Biochemist: The target is a VapC family toxin of a type II toxin-antitoxin system from Paenibacillaceae, with the sequence MSRVILDASIWVKILTEEPGTDSAQELVVRLLREKKEIVAPAIMKLEVGSVLRKKWRRKLLDFETLQELWNKFNLLPITYVDLAMLNDSAWKIADQNGLVHLYDAIYLALCDGIEFWTADERLVNSVKESGLYIRLLGEK

The starting minibinder is SADDDFRAFVARARLLAAALDFQERRDRRRGDPGADPGSRAARIRRRLREDLIEIADGDQFPGASPEQRAEIKREITRR

Predicted complex (target, then binder):
């Protein structure tokens, strides 16, 4: 079964209004057509939740919308990989690529032969020489 | 399994439809150009809903009943 990794930046664009929301929504529909299994590090769920709560506090979405989007997001059949399985690989990847933040490296540890979509151009640029199958939102 | 595949599609379609509904409500409240039915934003949202409906009716989910397909299509269209 073909698998894909989407990080929290992609999901936040799907769920709310940001530059690139259209591209992120088109991406997820394409992945539905291709019947891709969506995989993520376990921390991704909390990352999305934290951003949604922050947007609510900033009055960018009301509480009813926050609750609806969070509840529906929690029902998604995403395969979450335990952080304990990724920690050692993430540390090595951070060293090899000069990454400061282990959370970025956690995604890359999971991205062994699996297509990884992100909206974070900084992350993509940081690892462009690595051979990882990382894709920036908006690219074909 | 075929049942698991359709349930996965339904969960994703429900989430996307809710997100599209939110964006439409927000555009209307703010008076943004996206509130206009002829706008680029409105055309993209319409196309995304049409794509979801096409998938819901497609032969990718042979175990899904007509009733199940109709239910998710109603949720996608807000009717």

Structural biologist: All structures and effects here are computed predictions, judged at the binding interface rather than measured.

Biochemist: Tell me plainly whether L15N helps or harms the binder's binding.

Structural biologist: Harms it badly, by prediction. The binder's L15, on helix 1, sits against the target's W11, L15, K72, F73 and L76. With asparagine, the binder cannot be placed reliably, probably because a polar amide suits this largely hydrophobic patch poorly.

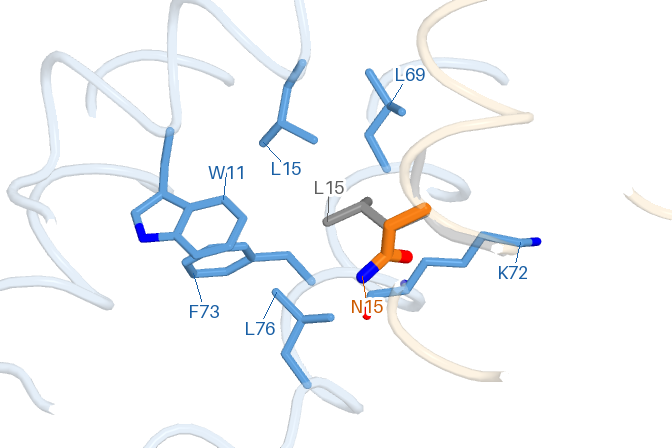
L15N overlaid on the earlier pose near target W11, L15, F73 and L76, with the old side chain gray, the new one orange and target residues blue. Throughout, dashed lines are the polar contacts of just the one model drawn; only those that persist from model to model count as bonds in the text.

Biochemist: Is L15F harmful or helpful?

Structural biologist: Harmful, the models suggest, though less so. Phenylalanine reaches the same target residues, but nearby contacts rearrange: the binder's A18 loses the target's K72, and its A19 loses the target's L15. The patch seems to select for shape as well as hydrophobicity.

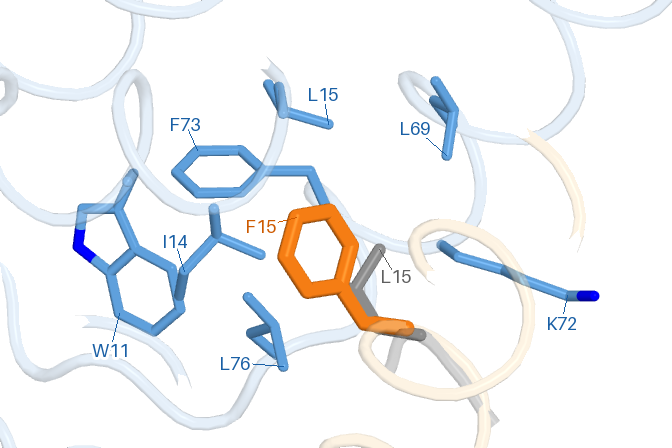
L15F with target W11, L15, K72, F73 and L76.

Biochemist: Please excuse the basic question, but what do D5P, A18L, E54D and F61Q together do to affinity?

Structural biologist: They sharply reduce predicted affinity, leaving no dependable pose. Originally, the binder's D5 and E54 form salt bridges with the target's K35 and R33, A18 lies against E68 and K72, and F61 only grazes K35. Lost charge pairing or crowding at position 18 could be responsible, but no substitution is isolated.

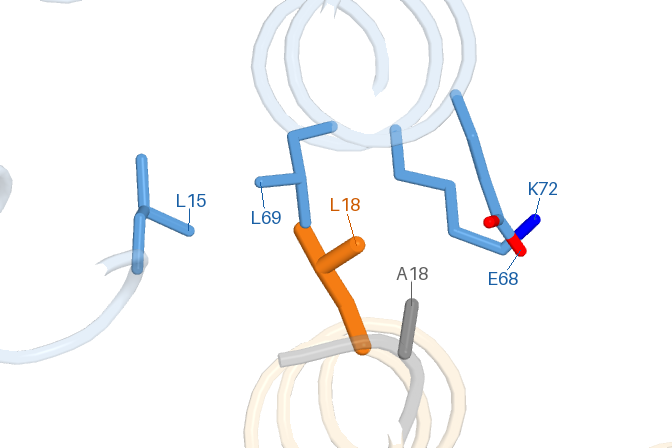
A18L overlaid on the earlier pose near target E68, L69 and K72.

Biochemist: State how R40Y alters the interaction between binder and target.

Structural biologist: It leaves the modelled interaction about the same. The binder's R40, on helix 2, forms a salt bridge with the target's D22, which tyrosine only brushes. That bridge appears dispensable, but the substitution brings no advantage and is not kept.

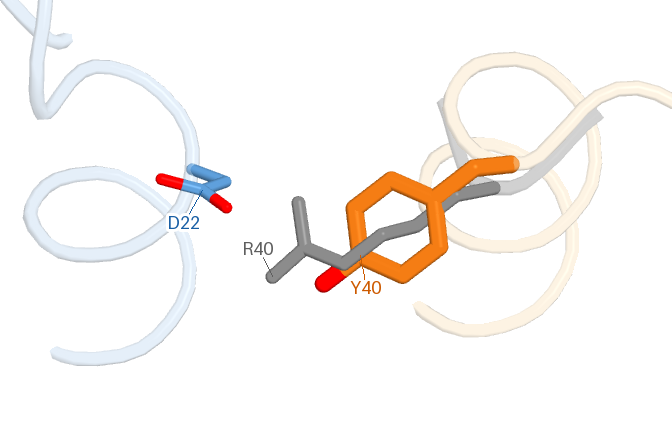
R40Y with target D22.

Biochemist: Could you let me know whether A18E tends to improve or spoil binding?

Structural biologist: It is predicted to spoil it severely, and the binder's placement becomes uncertain. Glutamate replaces a small helix 1 side chain next to the target's E68 and K72. Repulsion from E68 is plausible, as is crowding, which would also fit the mutant containing A18L.

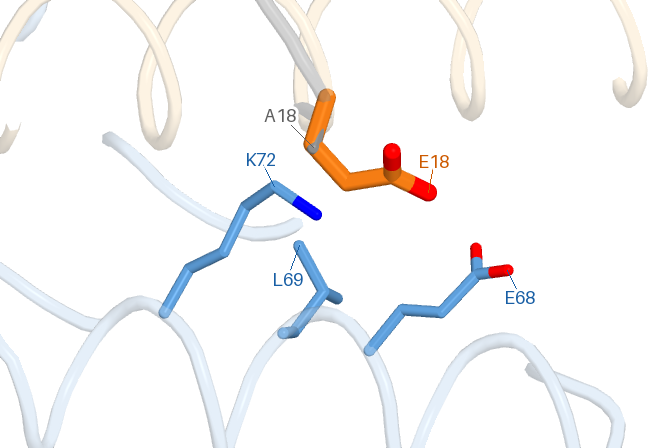
A18E with target E68, L69 and K72.

Biochemist: Tell me plainly whether combining L15A, L16M, Q23G and Q60F helps or harms binding.

Structural biologist: Harms it greatly in the prediction, with no trustworthy pose. Besides shrinking the binder's L15, this mutant removes Q23's hydrogen bonds to the target's Q25 and T16 backbone. It also alters L16, beside the target's Q25, and Q60, beside its K35. Their separate effects are unknown.

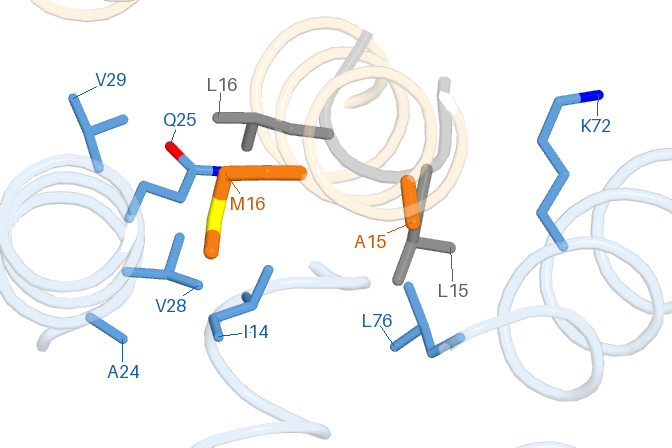
L15A and L16M overlaid on the earlier pose near target I14, Q25, V28 and L76.

Biochemist: Is R40W harmful or helpful?

Structural biologist: Harmful, according to the prediction. Tryptophan gives up the salt bridge and scarcely reaches the target's D22. Tyrosine loses that bridge without a penalty, so the contacts don't explain the difference.

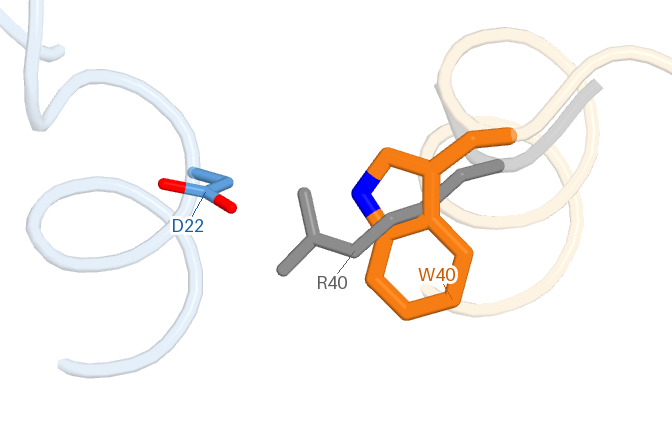
R40W with target D22.

Biochemist: What does L16K do to affinity for the target?

Structural biologist: Reduces it steeply in the models, which settle on no reliable pose. The binder's L16 rests against the target's Q25, with I14, V28 and V29 nearby. Lysine would probably bury a charge among those hydrophobic residues.

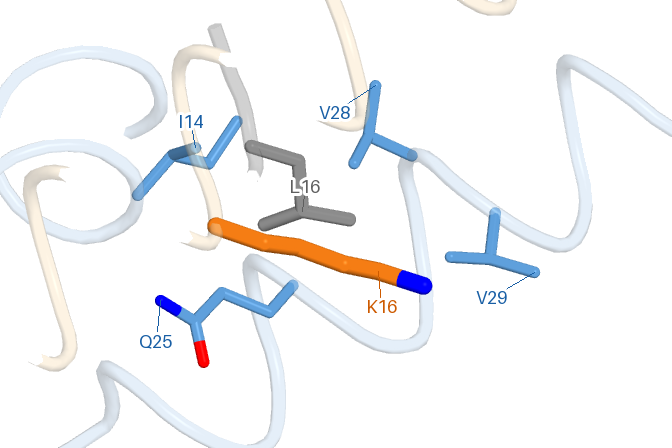
L16K overlaid on the earlier pose near target I14, Q25, V28 and V29.

Biochemist: State how Q60L alters the interaction.

Structural biologist: The predicted interaction is enhanced. Q60, in a binder loop, touches the target's K35 and hydrogen-bonds to it through the backbone. Leucine lies against both R33 and K35, probably using the hydrocarbon stems of those charged side chains. This mutant becomes the working design.

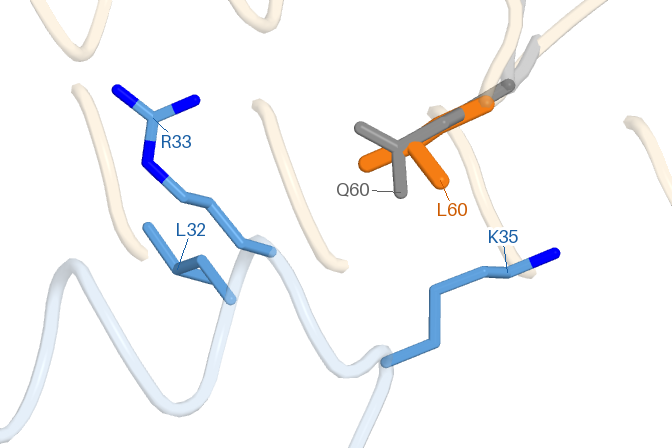
Q60L with target L32, R33 and K35.

Biochemist: Would you say R26E, I44H, R47H and L48S together tend to improve or spoil binding?

Structural biologist: They are expected to spoil it badly, and no convincing pose emerges. In the working design, the binder's R26 and R47 pair with the target's E17 and E26, while I44 and L48 cover D22, Q25 and E26. Charge pairing and hydrophobic cover change together, so I can't single out a cause.

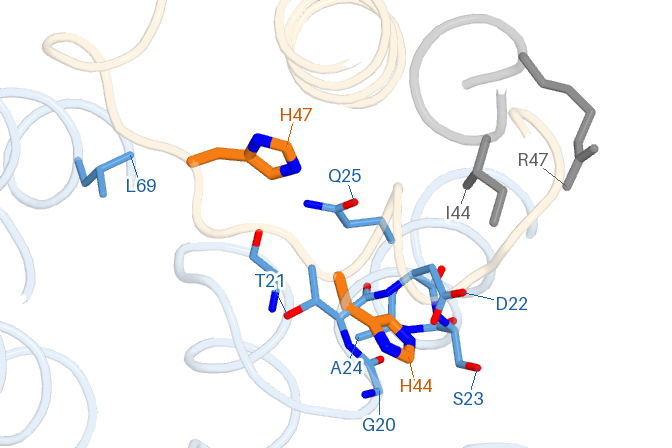
I44H and R47H overlaid on the earlier pose near target T21, D22 and Q25.

Biochemist: Tell me plainly whether A11L helps or harms binding.

Structural biologist: Neither, really, by prediction. The binder's A11 touches the target's L76, whereas leucine meets L75 and P77. That looks like an even trade of hydrophobic contacts, and alanine stays.

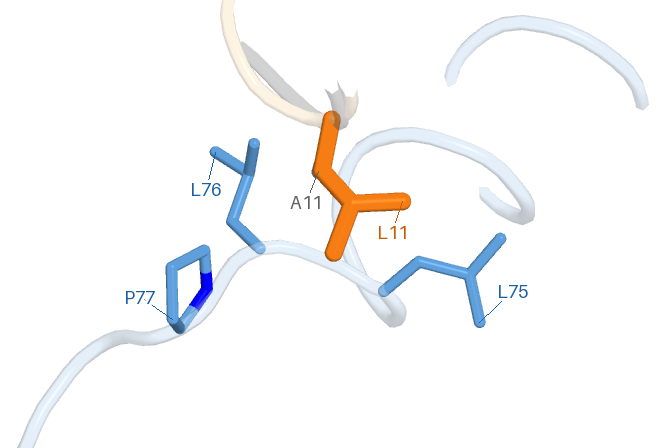
A11L with target L75, L76 and P77.

Biochemist: Is R12L harmful or helpful?

Structural biologist: Helpful, the models indicate. The binder's R12 lies along the target's L32, I38 and L76 and hydrogen-bonds to the K36 backbone. Leucine gives up that bond and I38, but adds W11 and V28. A nonpolar side chain probably suits this hydrophobic surface better. R12L joins Q60L in the working design.

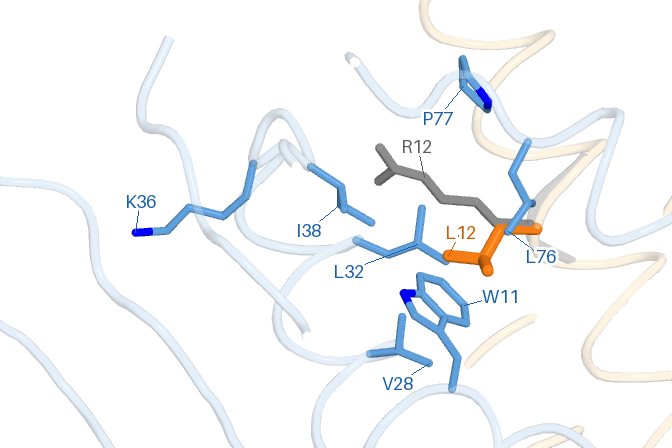
R12L with target W11, V28, L32, K36 and L76.

Biochemist: What do D5I, F22M, D27K and I55Q together do to affinity?

Structural biologist: They greatly reduce computed affinity. The binder's K27 gains a salt bridge with the target's E17, and Q55 still touches R33. However, position 5 loses its bridge to K35, and position 22 loses the target's L61. Hydrogen bonds from the binder's Q23 to the T16 backbone and from R25 to T65 also vanish. The combined losses seem to outweigh the new charge pair.

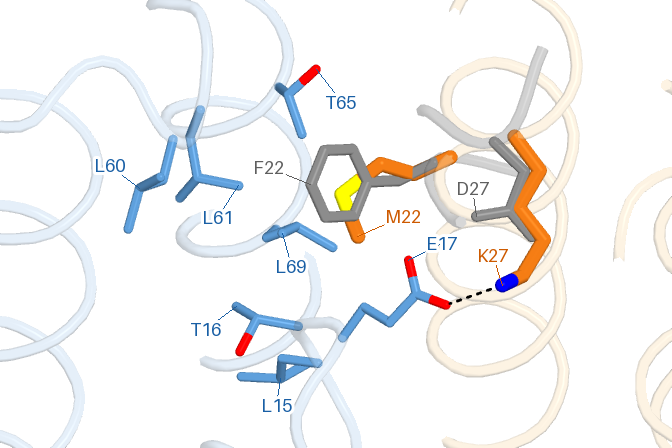
F22M and D27K with target T16, E17, L61 and T65.

Biochemist: State how D5E, L20F, D27Q and I55M together alter the interaction.

Structural biologist: The modelled interaction is enhanced. The binder's E5 keeps the bridge to the target's K35, F20 rests on Q25 where leucine hardly reached, and M55 adds L32 to its R33 contact. Q27 replaces a like-charge encounter with the target's E17 by a hydrogen bond. The binder's R26 also pairs with E17, although its D32 now lies near that acid. All four enter the working design, with the credit undivided.

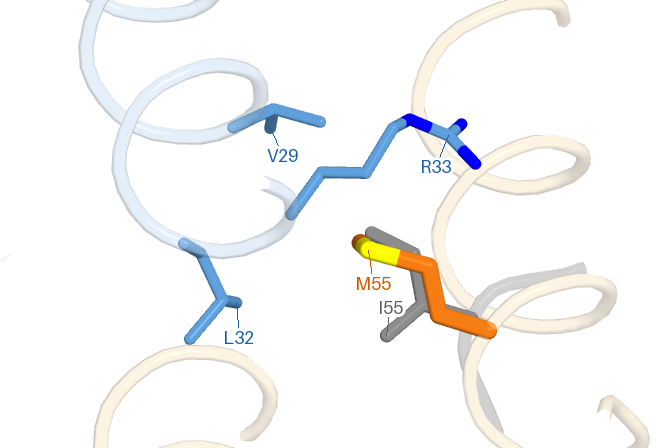
I55M with target V29, L32 and R33.

Biochemist: Could you let me know whether L15P, L16M, R26I and L48F together improve or spoil binding?

Structural biologist: They spoil predicted binding severely, and the binder shifts. Its position 15 loses the target's W11, L15, K72 and F73, while M16 moves from Q25 and V28 to I14 and L76. I26 loses the E17 salt bridge, and F48 loses E26. Proline may distort helix 1, but its effect isn't isolated.

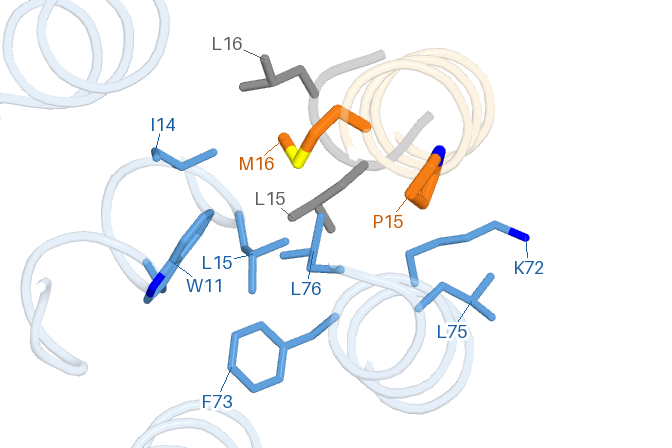
L15P and L16M with target W11, I14, F73, L75 and L76.

Biochemist: Tell me plainly whether D51E helps or harms binding.

Structural biologist: Neither, really, in the prediction. Either acid on helix 2 forms a salt bridge with the target's R33. Glutamate adds contact with V29, while the binder's I44 loses the target's E26. The charge pairing seems to tolerate either length, and aspartate stays.

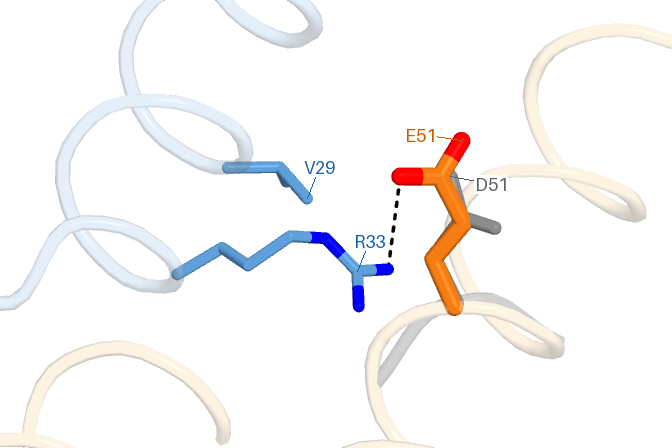
D51E with target V29 and R33.

Biochemist: Which design comes out best overall?

Structural biologist: The one carrying D5E, R12L, L20F, D27Q, I55M and Q60L. It is predicted to bind far better than the starting design, with a confidently modelled interface. Its sequence is SADDEFRAFVALARLLAAAFDFQERRQRRRGDPGADPGSRAARIRRRLREDLIEMADGDLFPGASPEQRAEIKREITRR

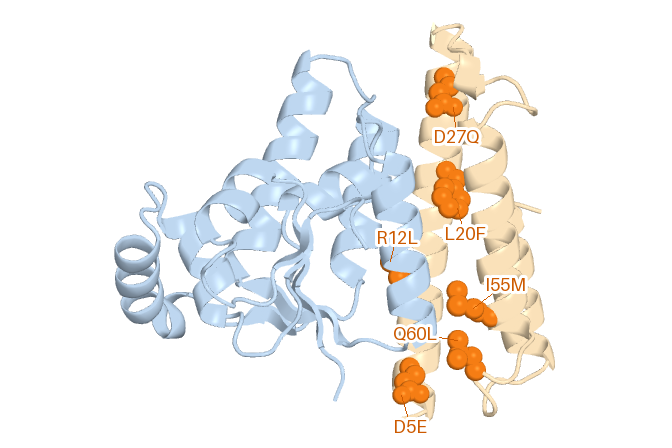
The final complex, with the target pale blue, the binder pale orange and side chains that differ from the start as orange spheres.

Biochemist: What does this target want from a binder?

Structural biologist: The predictions favor a hydrophobic face on helix 1, with leucines at binder positions 12, 15 and 16 covering the target's W11, L15, V28, L32, F73 and L76. They favor a small residue at 18, and leucine at 60 against the target's R33 and K35. Position 11 accepts alanine or leucine.

Other preferences are less certain, because they rest on combined substitutions. The favored design has F20, F22, I44, L48 and M55 for packing, and Q23 and Q27 for hydrogen bonds. Its acids at 5, 51 and 54 face the target's K35 and R33, and its arginines at 26 and 47 face E17 and E26.

The predictions argue against asparagine or phenylalanine at binder position 15, lysine at 16, glutamate at 18 and tryptophan at 40. Above all, they favor keeping the central hydrophobic patch closely fitted and free of added charge.